Side-chain changes in a minibinder against a Streptomycetaceae acetyltransferase

The surface this binder covers on its target, an acetyltransferase from Streptomycetaceae, is made largely of loops, where nonpolar side chains lie among charged ones, with adjoining stretches of helix and strand. Every binding outcome here is a prediction drawn from a computed structure, and neither is measured.

Target sequence: MSAVTTPGTGLRPARPADLDAITDLHTEARAAYYRAGGCSDTELTSPEAWSRRRAAWQRAVRGDTRRVICAVRGGELTGVVAMGLPVDADVDAATVGQLHQIHVRPDCWGQGVGGTLHAAYVRFLREASLHTGVLEAWERNTRAHAFYTHHGWHPDGHRRPGPADADYVRLRLDVSL

Starting binder, the first baseline: FPKYIPLETFEKFLKALLGEEELRKPLKDLVKEYEEAGYKDEVPKEMFNKFVKVWLEWAKKNFKDE

The two are predicted to dock like this:
């Protein structure tokens, strides 16, 4: 019996042609973690919410303040990462870079895609001589928090209100040169 | 606290900001001030912070709900 080989995960810059697929992937990932956190996903999956997410991704892909990288396997989008300048006033943009978005298609979880995307983010920090990463994660997104803890992220103490009376928690990553 | 950042670091940051079309008009006077100052190896953190302030105002409007 010949073995079916799974194509490796490749990374490439996001392109305008990817916007629909990125938006669909982001929508699916958010719905999954809202459900896991005990929230309704009805508002998240509406056509209006989808359009707002697409417009935000379009700005990220068009602009130069953010880098958007696609993970691709066998011609299909399996994940996406966006990174760039921090957006909180108490975070020093001279030394800190932000992980804005990292999503893996749910049927591709557990296959190393997230780790590959995260490595691309760490490489971005090193190339930019940034010693610290920052991100926000909804506190009920337990899968994301397990992933971030595994990769060395730790809370910095900052919290802000999020959905369902749960907070967004800010995390930091120390990166050695 | 560093008082300065390397010129190369500032120039990469500035290039990224000017790649956002909506930031070009708000940054116009700051870019002129920066160019007239003629920094060689390092840029004062205070100058960098002026640009960061414009970035944060734009980011507030563009990252508010997502």
């Amino acid at each position: 019996m010949s073995a079916v080989t799974t194509p490796g995960t490749g990374l490439r810059p996001a392109r305008p042609a990817d916007l629909d697929a990125i938006t669909d992937l982001h929508t699916e990932a958010r719905a999954a973690y809202y459900r896991a956190g005990g929230c309704s996903d009805t508002e998240l999956t509406s056509p209006e919410a989808w359009s707002r997410r697409r417009a935000a991704w379009q700005r990220a892909v068009r602009g130069d303040t953010r880098r958007v990288i696609c993970a691709v396997r066998g011609g299909e989008l399996t994940g996406v990462v966006a990174m760039g300048l921090p957006v909180d006033a108490d975070v020093d943009a001279a030394t800190v870079g932000q992980l804005h978005q990292i999503h893996v298609r749910p049927d591709c979880w557990g296959q190393g895609v997230g780790g590959t995307l995260h490595a691309a983010y760490v490489r971005f920090l090193r190339e930019a001589s940034l010693h610290t990463g920052v991100l926000e994660a909804w506190e009920r997104n337990t899968r994301a928090h397990a992933f971030y803890t595994h990769h060395g992220w730790h809370p910095d103490g900052h919290r802000r209100p999020g959905p369902a009376d749960a907070d967004y928690v800010r995390l930091r990553l120390d990166v050695s040169l | 606290f560093p008082k300065y950042i390397p010129l190369e670091t500032f120039e990469k940051f500035l290039k990224a900001l000017l790649g956002e079309e909506e930031l070009r008009k708000p940054l116009k006077d700051l870019v002129k001030e920066y160019e007239e100052a003629g920094y060689k190896d390092e840029v004062p953190k205070e100058m960098f912070n002026k640009f960061v302030k414009v970035w944060l105002e734009w980011a507030k409007k563009n990252f508010k709900d997502e």

What happens when binder asparagine 62, in helix 3 and hydrogen-bonded to target Arg59, changes to glutamine? The variant ranks about level with the baseline, so Asn62 stays. Gln62 makes the same bond, and binder Glu20 adds one to the backbone of target Thr65. Either amide length seems to serve.

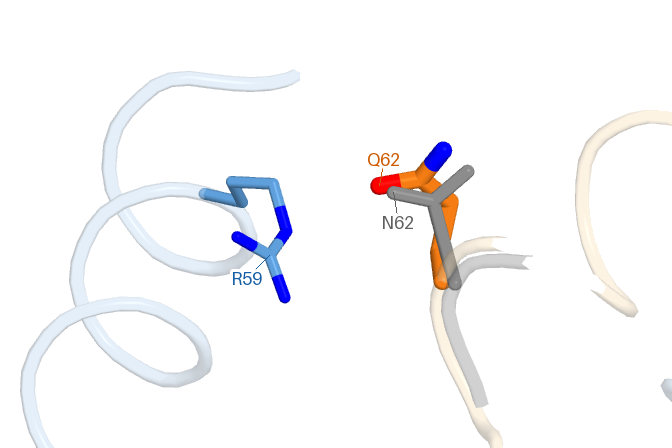
Asparagine 62 to glutamine beside target Arg59, with the old side chain gray, the new one orange and target residues blue. Only one of the repeated predictions is pictured each time, with dashes for its possible hydrogen bonds; the text goes by what most predictions agree on, which may be fewer bonds.

Binder Leu17, in helix 1, only grazes target Thr65 and Leu85. How does leucine 17 to glutamate fare? Predicted binding is far weaker, and no reliable pose emerges. The leucine may support the binder's own fold, in a place that suits a charge poorly.

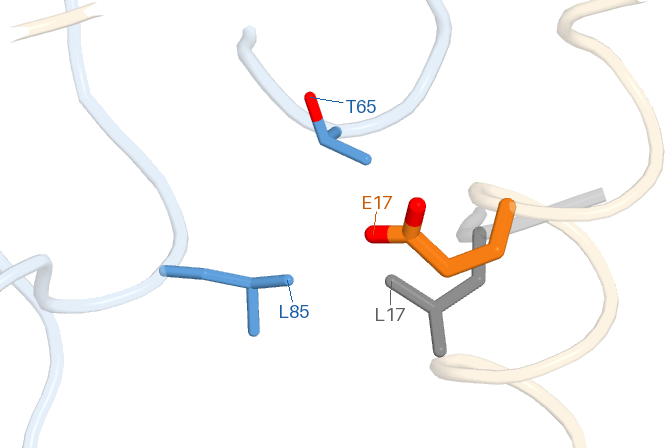
Leucine 17 to glutamate, laid onto the earlier pose near target Thr65 and Leu85.

In helix 3, binder Leu56 rests against target Val87 and Ala89. What does leucine 56 to glutamate do? It scores far below the baseline, with the binder's placement uncertain. A carboxylate here would probably give up water without finding a partner in these nonpolar side chains.

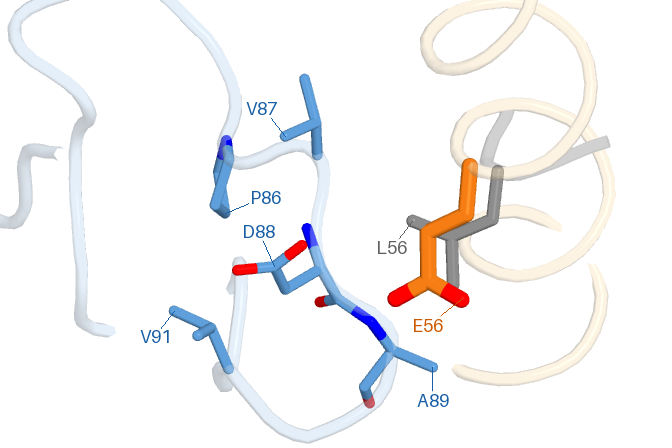
Leucine 56 to glutamate by target Pro86, Val87, Asp88 and Ala89.

What follows from alanine 16 to arginine, where the binder's helix 1 lightly brushes target Asp64 and Thr65? The ranking hardly moves, and Ala16 stays. Arg16 only skims those residues and target Leu85 and Ala128, while binder Glu20 loses its packing on target Gly63 and its hydrogen bond to Thr65. No salt bridge forms with Asp64, which may be why the charge adds nothing.

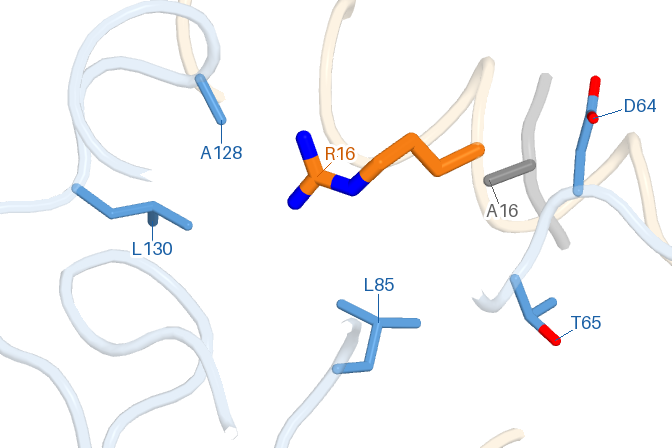
Alanine 16 to arginine near target Asp64, Thr65, Leu85 and Ala128.

Binder Glu21, in helix 2, has no lasting contact with the target. How does glutamate 21 to glutamine compare? It ranks far lower and yields no dependable pose. The interface contacts do not explain this result.

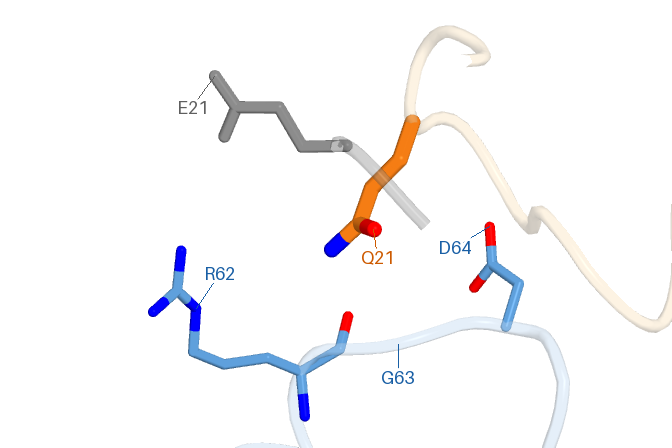
Glutamate 21 to glutamine, overlaid on the earlier pose near target Arg62, Gly63 and Asp64.

Binder Phe48, in helix 3, lies against target Ala93 and Ala94. What comes of phenylalanine 48 to asparagine? The modelled interaction gets much weaker, leaving the pose in doubt. A small polar amide probably cannot cover these alanines as the broad ring does.

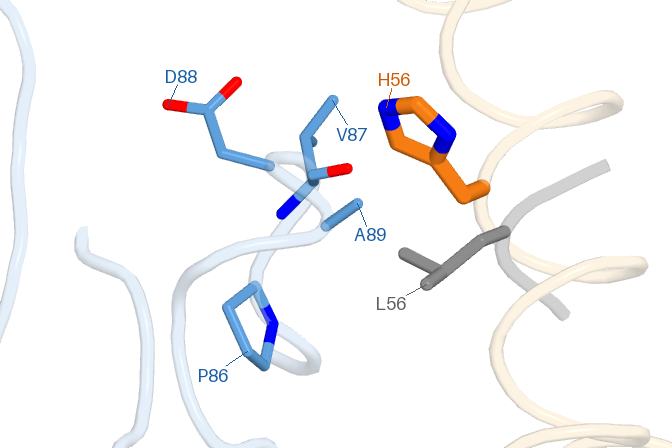
Phenylalanine 48 to asparagine, set on the earlier pose beside target Asp92, Ala93 and Ala94.

How does leucine 56 to histidine affect the binder where it meets target Val87 and Ala89? The change is predicted to weaken binding, and the new contacts cannot be placed reliably. Histidine is polar but mostly uncharged, which may explain why it costs less than glutamate on this nonpolar patch.

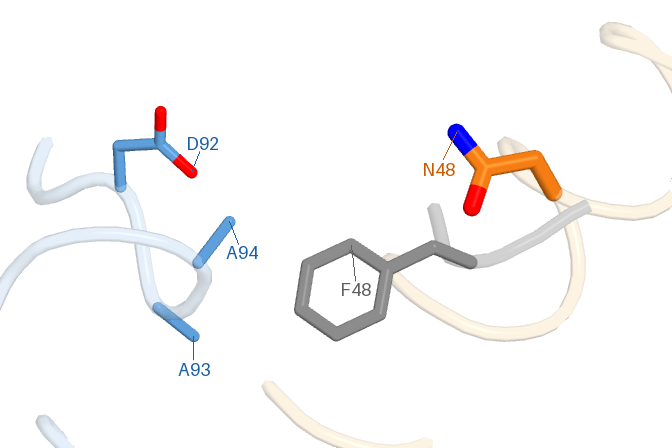
Leucine 56 to histidine alongside target Pro86 through Ala89.

Phe63, in the binder's tail loop, sits against target Arg66, Val87 and His100. What is the effect of phenylalanine 63 to glycine? The variant scores far below the baseline and has no convincing pose. Glycine removes the ring's packing surface and probably loosens the tail too.

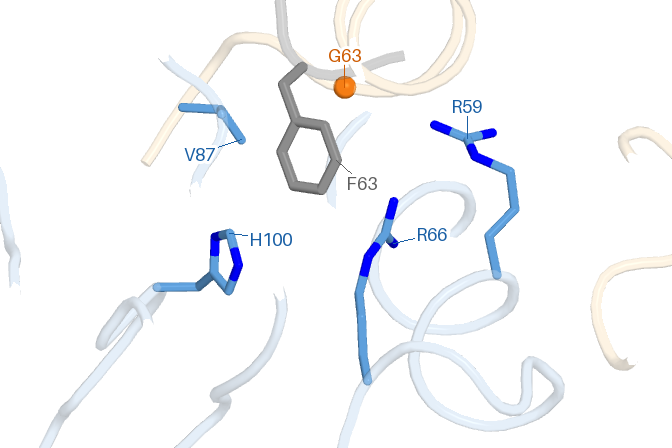
Phenylalanine 63 to glycine among target Arg59, Arg66, Val87 and His100.

Binder Glu20, in a loop, nestles against target Gly63 and Thr65 and hydrogen-bonds to the latter. Where does glutamate 20 to arginine rank? Far lower, with no trustworthy pose. Arginine likely cannot replace the carboxylate as a hydrogen-bond acceptor, and nearby target Arg59 and Arg66 may repel it.

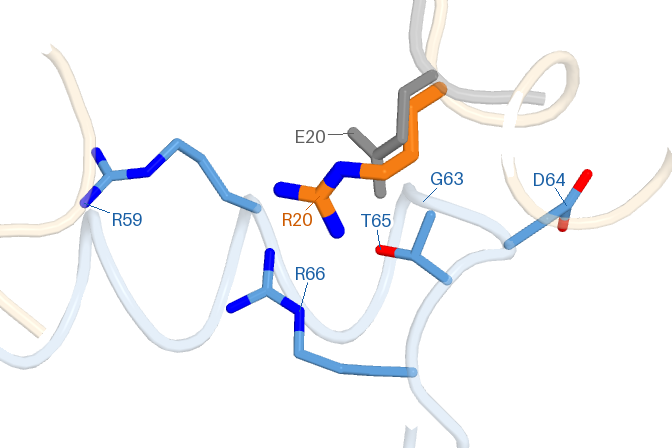
Glutamate 20 to arginine, laid onto the earlier pose by target Arg59, Gly63, Thr65 and Arg66.

Binder Lys45, in helix 3, forms a salt bridge with target Asp92. What does lysine 45 to arginine do? Predicted binding is far stronger, and this becomes the baseline. Arg45 keeps the bridge, and binder Thr9 now packs against target Ala94. The flat guanidinium group may pair with the carboxylate in a better geometry, seating the binder more closely on this loop.

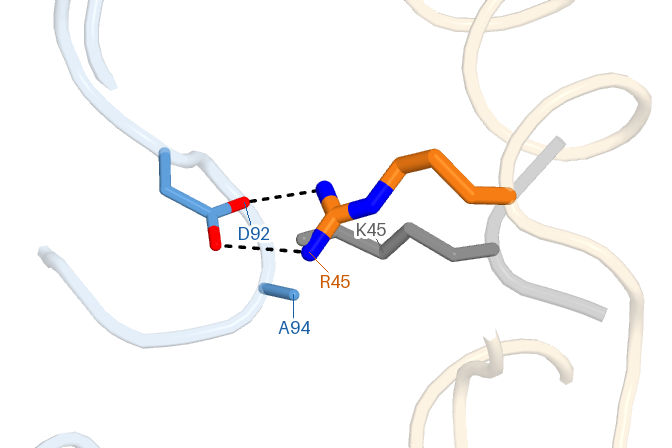
Lysine 45 to arginine with target Asp92 and Ala94.

Gly19, in the binder's helix 1, makes only faint contact with target Asp64. How does glycine 19 to arginine fare? It ranks lower and is dropped, although Arg19 now leans on Asp64. Glycine may allow a backbone turn at the helix end that arginine strains.

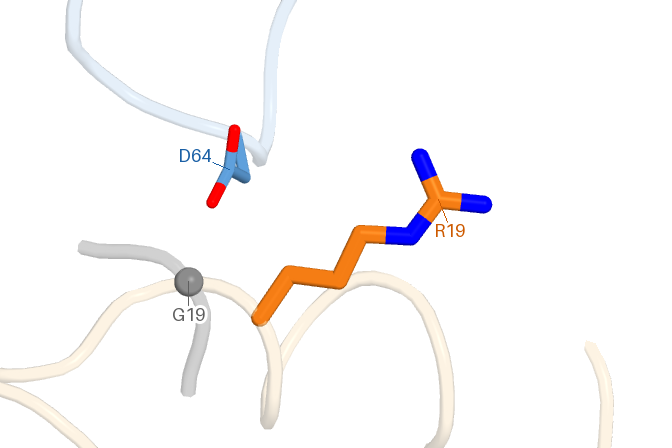
Glycine 19 to arginine next to target Asp64.

What about leucine 17 to methionine, at the binder position that grazes target Thr65 and Leu85? The modelled interaction gets weaker, so Leu17 stays. Met17 brushes only Leu85, while binder Asp65 gains a salt bridge to target Arg160. Together with the glutamate trial, this suggests that both leucine's nonpolar character and its branched shape matter.

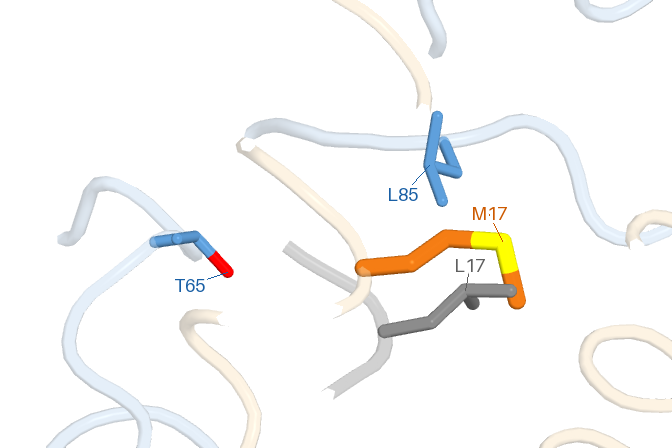
Leucine 17 to methionine near target Thr65 and Leu85.

Binder Ala59, in helix 3, touches target Val87. What results from alanine 59 to methionine? The variant scores below the baseline. Met59 still meets Val87 and binder Glu20 gains a bond to the target Thr65 backbone, but binder Phe63 loses contact with target Val87 and His100. The longer side chain probably crowds that ring aside.

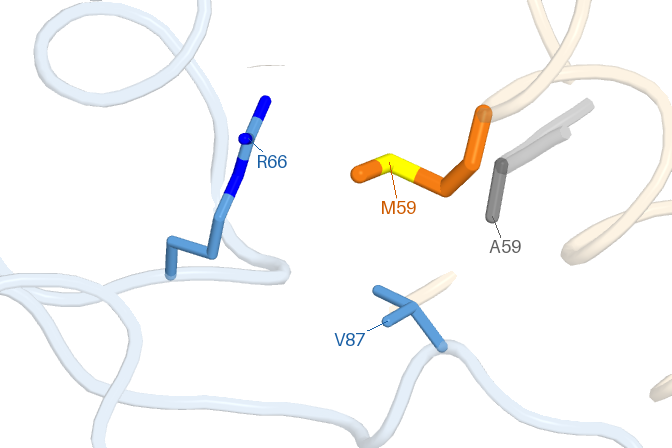
Alanine 59 to methionine by target Arg66 and Val87.

How does leucine 56 to valine compare, given the binder leucine's packing against target Val87 and Ala89? Predicted binding is essentially unchanged, and Leu56 stays. Val56 retains only the Ala89 contact. Set beside glutamate and histidine, this suggests that being nonpolar matters more here than reach.

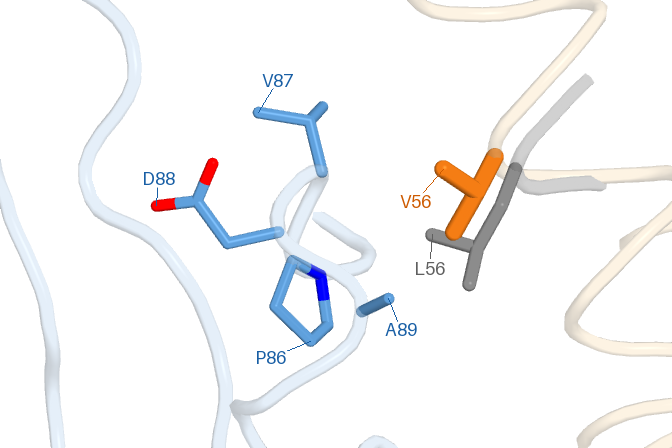
Leucine 56 to valine alongside target Pro86 through Ala89.

Glu66 ends the binder's tail, its backbone hydrogen-bonded to target Arg30. What happens with glutamate 66 to phenylalanine? The modelled interaction gets much stronger, and the change joins Arg45 in the baseline. Phe66 packs among target Ala56, Trp57, Ala60, Arg66, Ala82, His100 and Gln101, and its backbone bonds to Gln101. Binder Asp65 also gains a salt bridge to target Arg52, and binder Glu20 a bond to the target Thr65 backbone. The ring appears to fill a largely nonpolar pocket between helix and strands, where a carboxylate would be costly to bury.

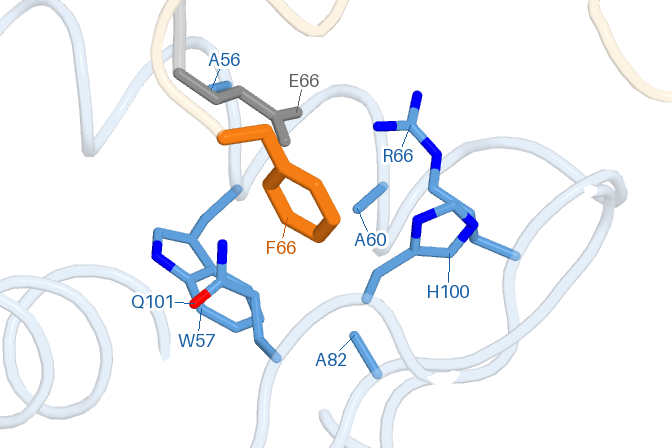
Glutamate 66 to phenylalanine among target Ala56, Trp57, Ala60, Arg66, Ala82, His100 and Gln101.

Binder Trp58, in helix 3, has only glancing contact with target Thr65 and Arg66. What does tryptophan 58 to proline do? It is predicted to weaken binding greatly, and no clear pose is found. Proline lacks the backbone hydrogen a helix needs, so it probably distorts helix 3, and losing the large ring may also hurt the fold.

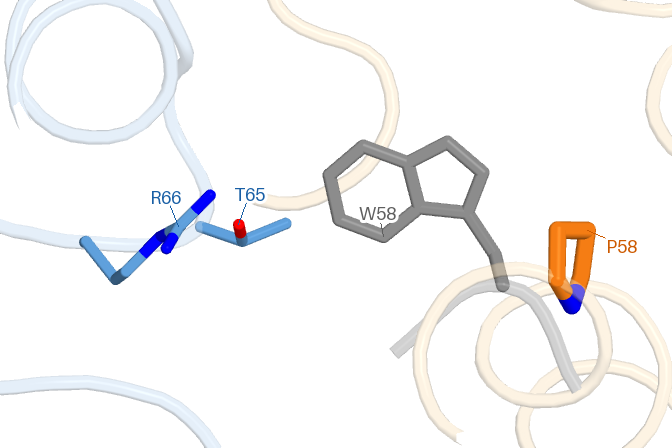
Tryptophan 58 to proline, overlaid on the earlier pose near target Thr65 and Arg66.

Binder Trp55, in helix 3, lies on target Thr65 and Leu85 and hydrogen-bonds to the Pro86 backbone. Where does tryptophan 55 to tyrosine rank? It ranks higher and is carried forward. Tyr55 keeps those contacts and adds hydrogen bonds to target Arg66 and the Leu85 backbone. Binder Phe63 shifts from target Val87 onto Ala56, Arg59 and Ala60, while binder Ala16 and Ala59 lose their packing on target Thr65 and Val87, respectively. The hydroxyl, which can both donate and accept hydrogen bonds, likely suits this partly polar spot.

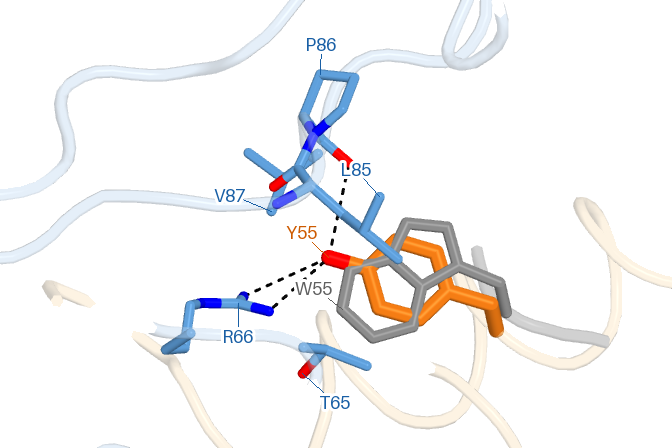
Tryptophan 55 to tyrosine with target Thr65, Arg66, Leu85 and Pro86.

Binder Phe13, in helix 1, presses on target Leu85. What comes of phenylalanine 13 to tyrosine? It scores about the same as the baseline, so Phe13 stays. Tyr13 reaches target Ala93 as well as Leu85, but binder Tyr55 loses its bond to the target Pro86 backbone. The gain and loss may cancel.

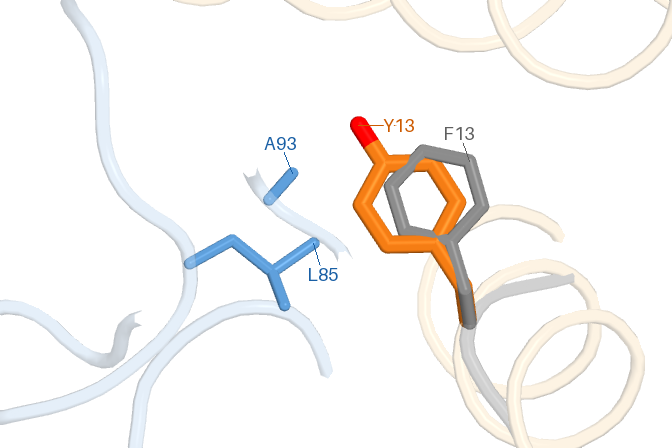
Phenylalanine 13 to tyrosine beside target Leu85 and Ala93.

The best design of the series ranks far above the start and carries lysine 45 to arginine, tryptophan 55 to tyrosine and glutamate 66 to phenylalanine.

Its sequence: FPKYIPLETFEKFLKALLGEEELRKPLKDLVKEYEEAGYKDEVPREMFNKFVKVYLEWAKKNFKDF

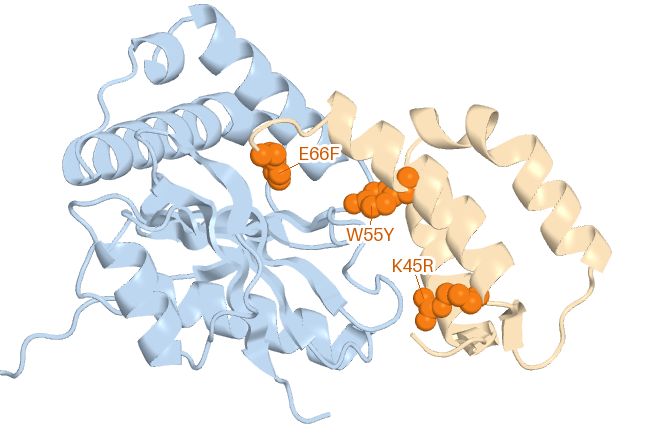
The whole final complex, with the target pale blue, the binder pale orange and side chains that differ from the start as orange spheres.

Against this target, the predictions favor an aromatic ring at binder position 66 for the pocket around target Trp57, Ala82 and His100, arginine at 45 to pair with target Asp92, and tyrosine at 55 to combine packing with hydrogen bonds to target Arg66 and the Leu85 and Pro86 backbone. They also favor keeping phenylalanine at 48 over target Ala93 and Ala94, phenylalanine at 63 against target Arg59 and Arg66, and glutamate at 20 by target Thr65. Binder position 56 accepts nonpolar leucine or valine, and position 13 either phenylalanine or tyrosine.

On the binder, the predictions argue against polar replacements at 48 and 56, a positive charge at 20, glycine at 63, extra bulk at 59 and proline within helix 3. They also favor retaining Leu17, Gly19 and Glu21, which hardly touch the target, if at all, yet whose tested replacements all weaken predicted binding.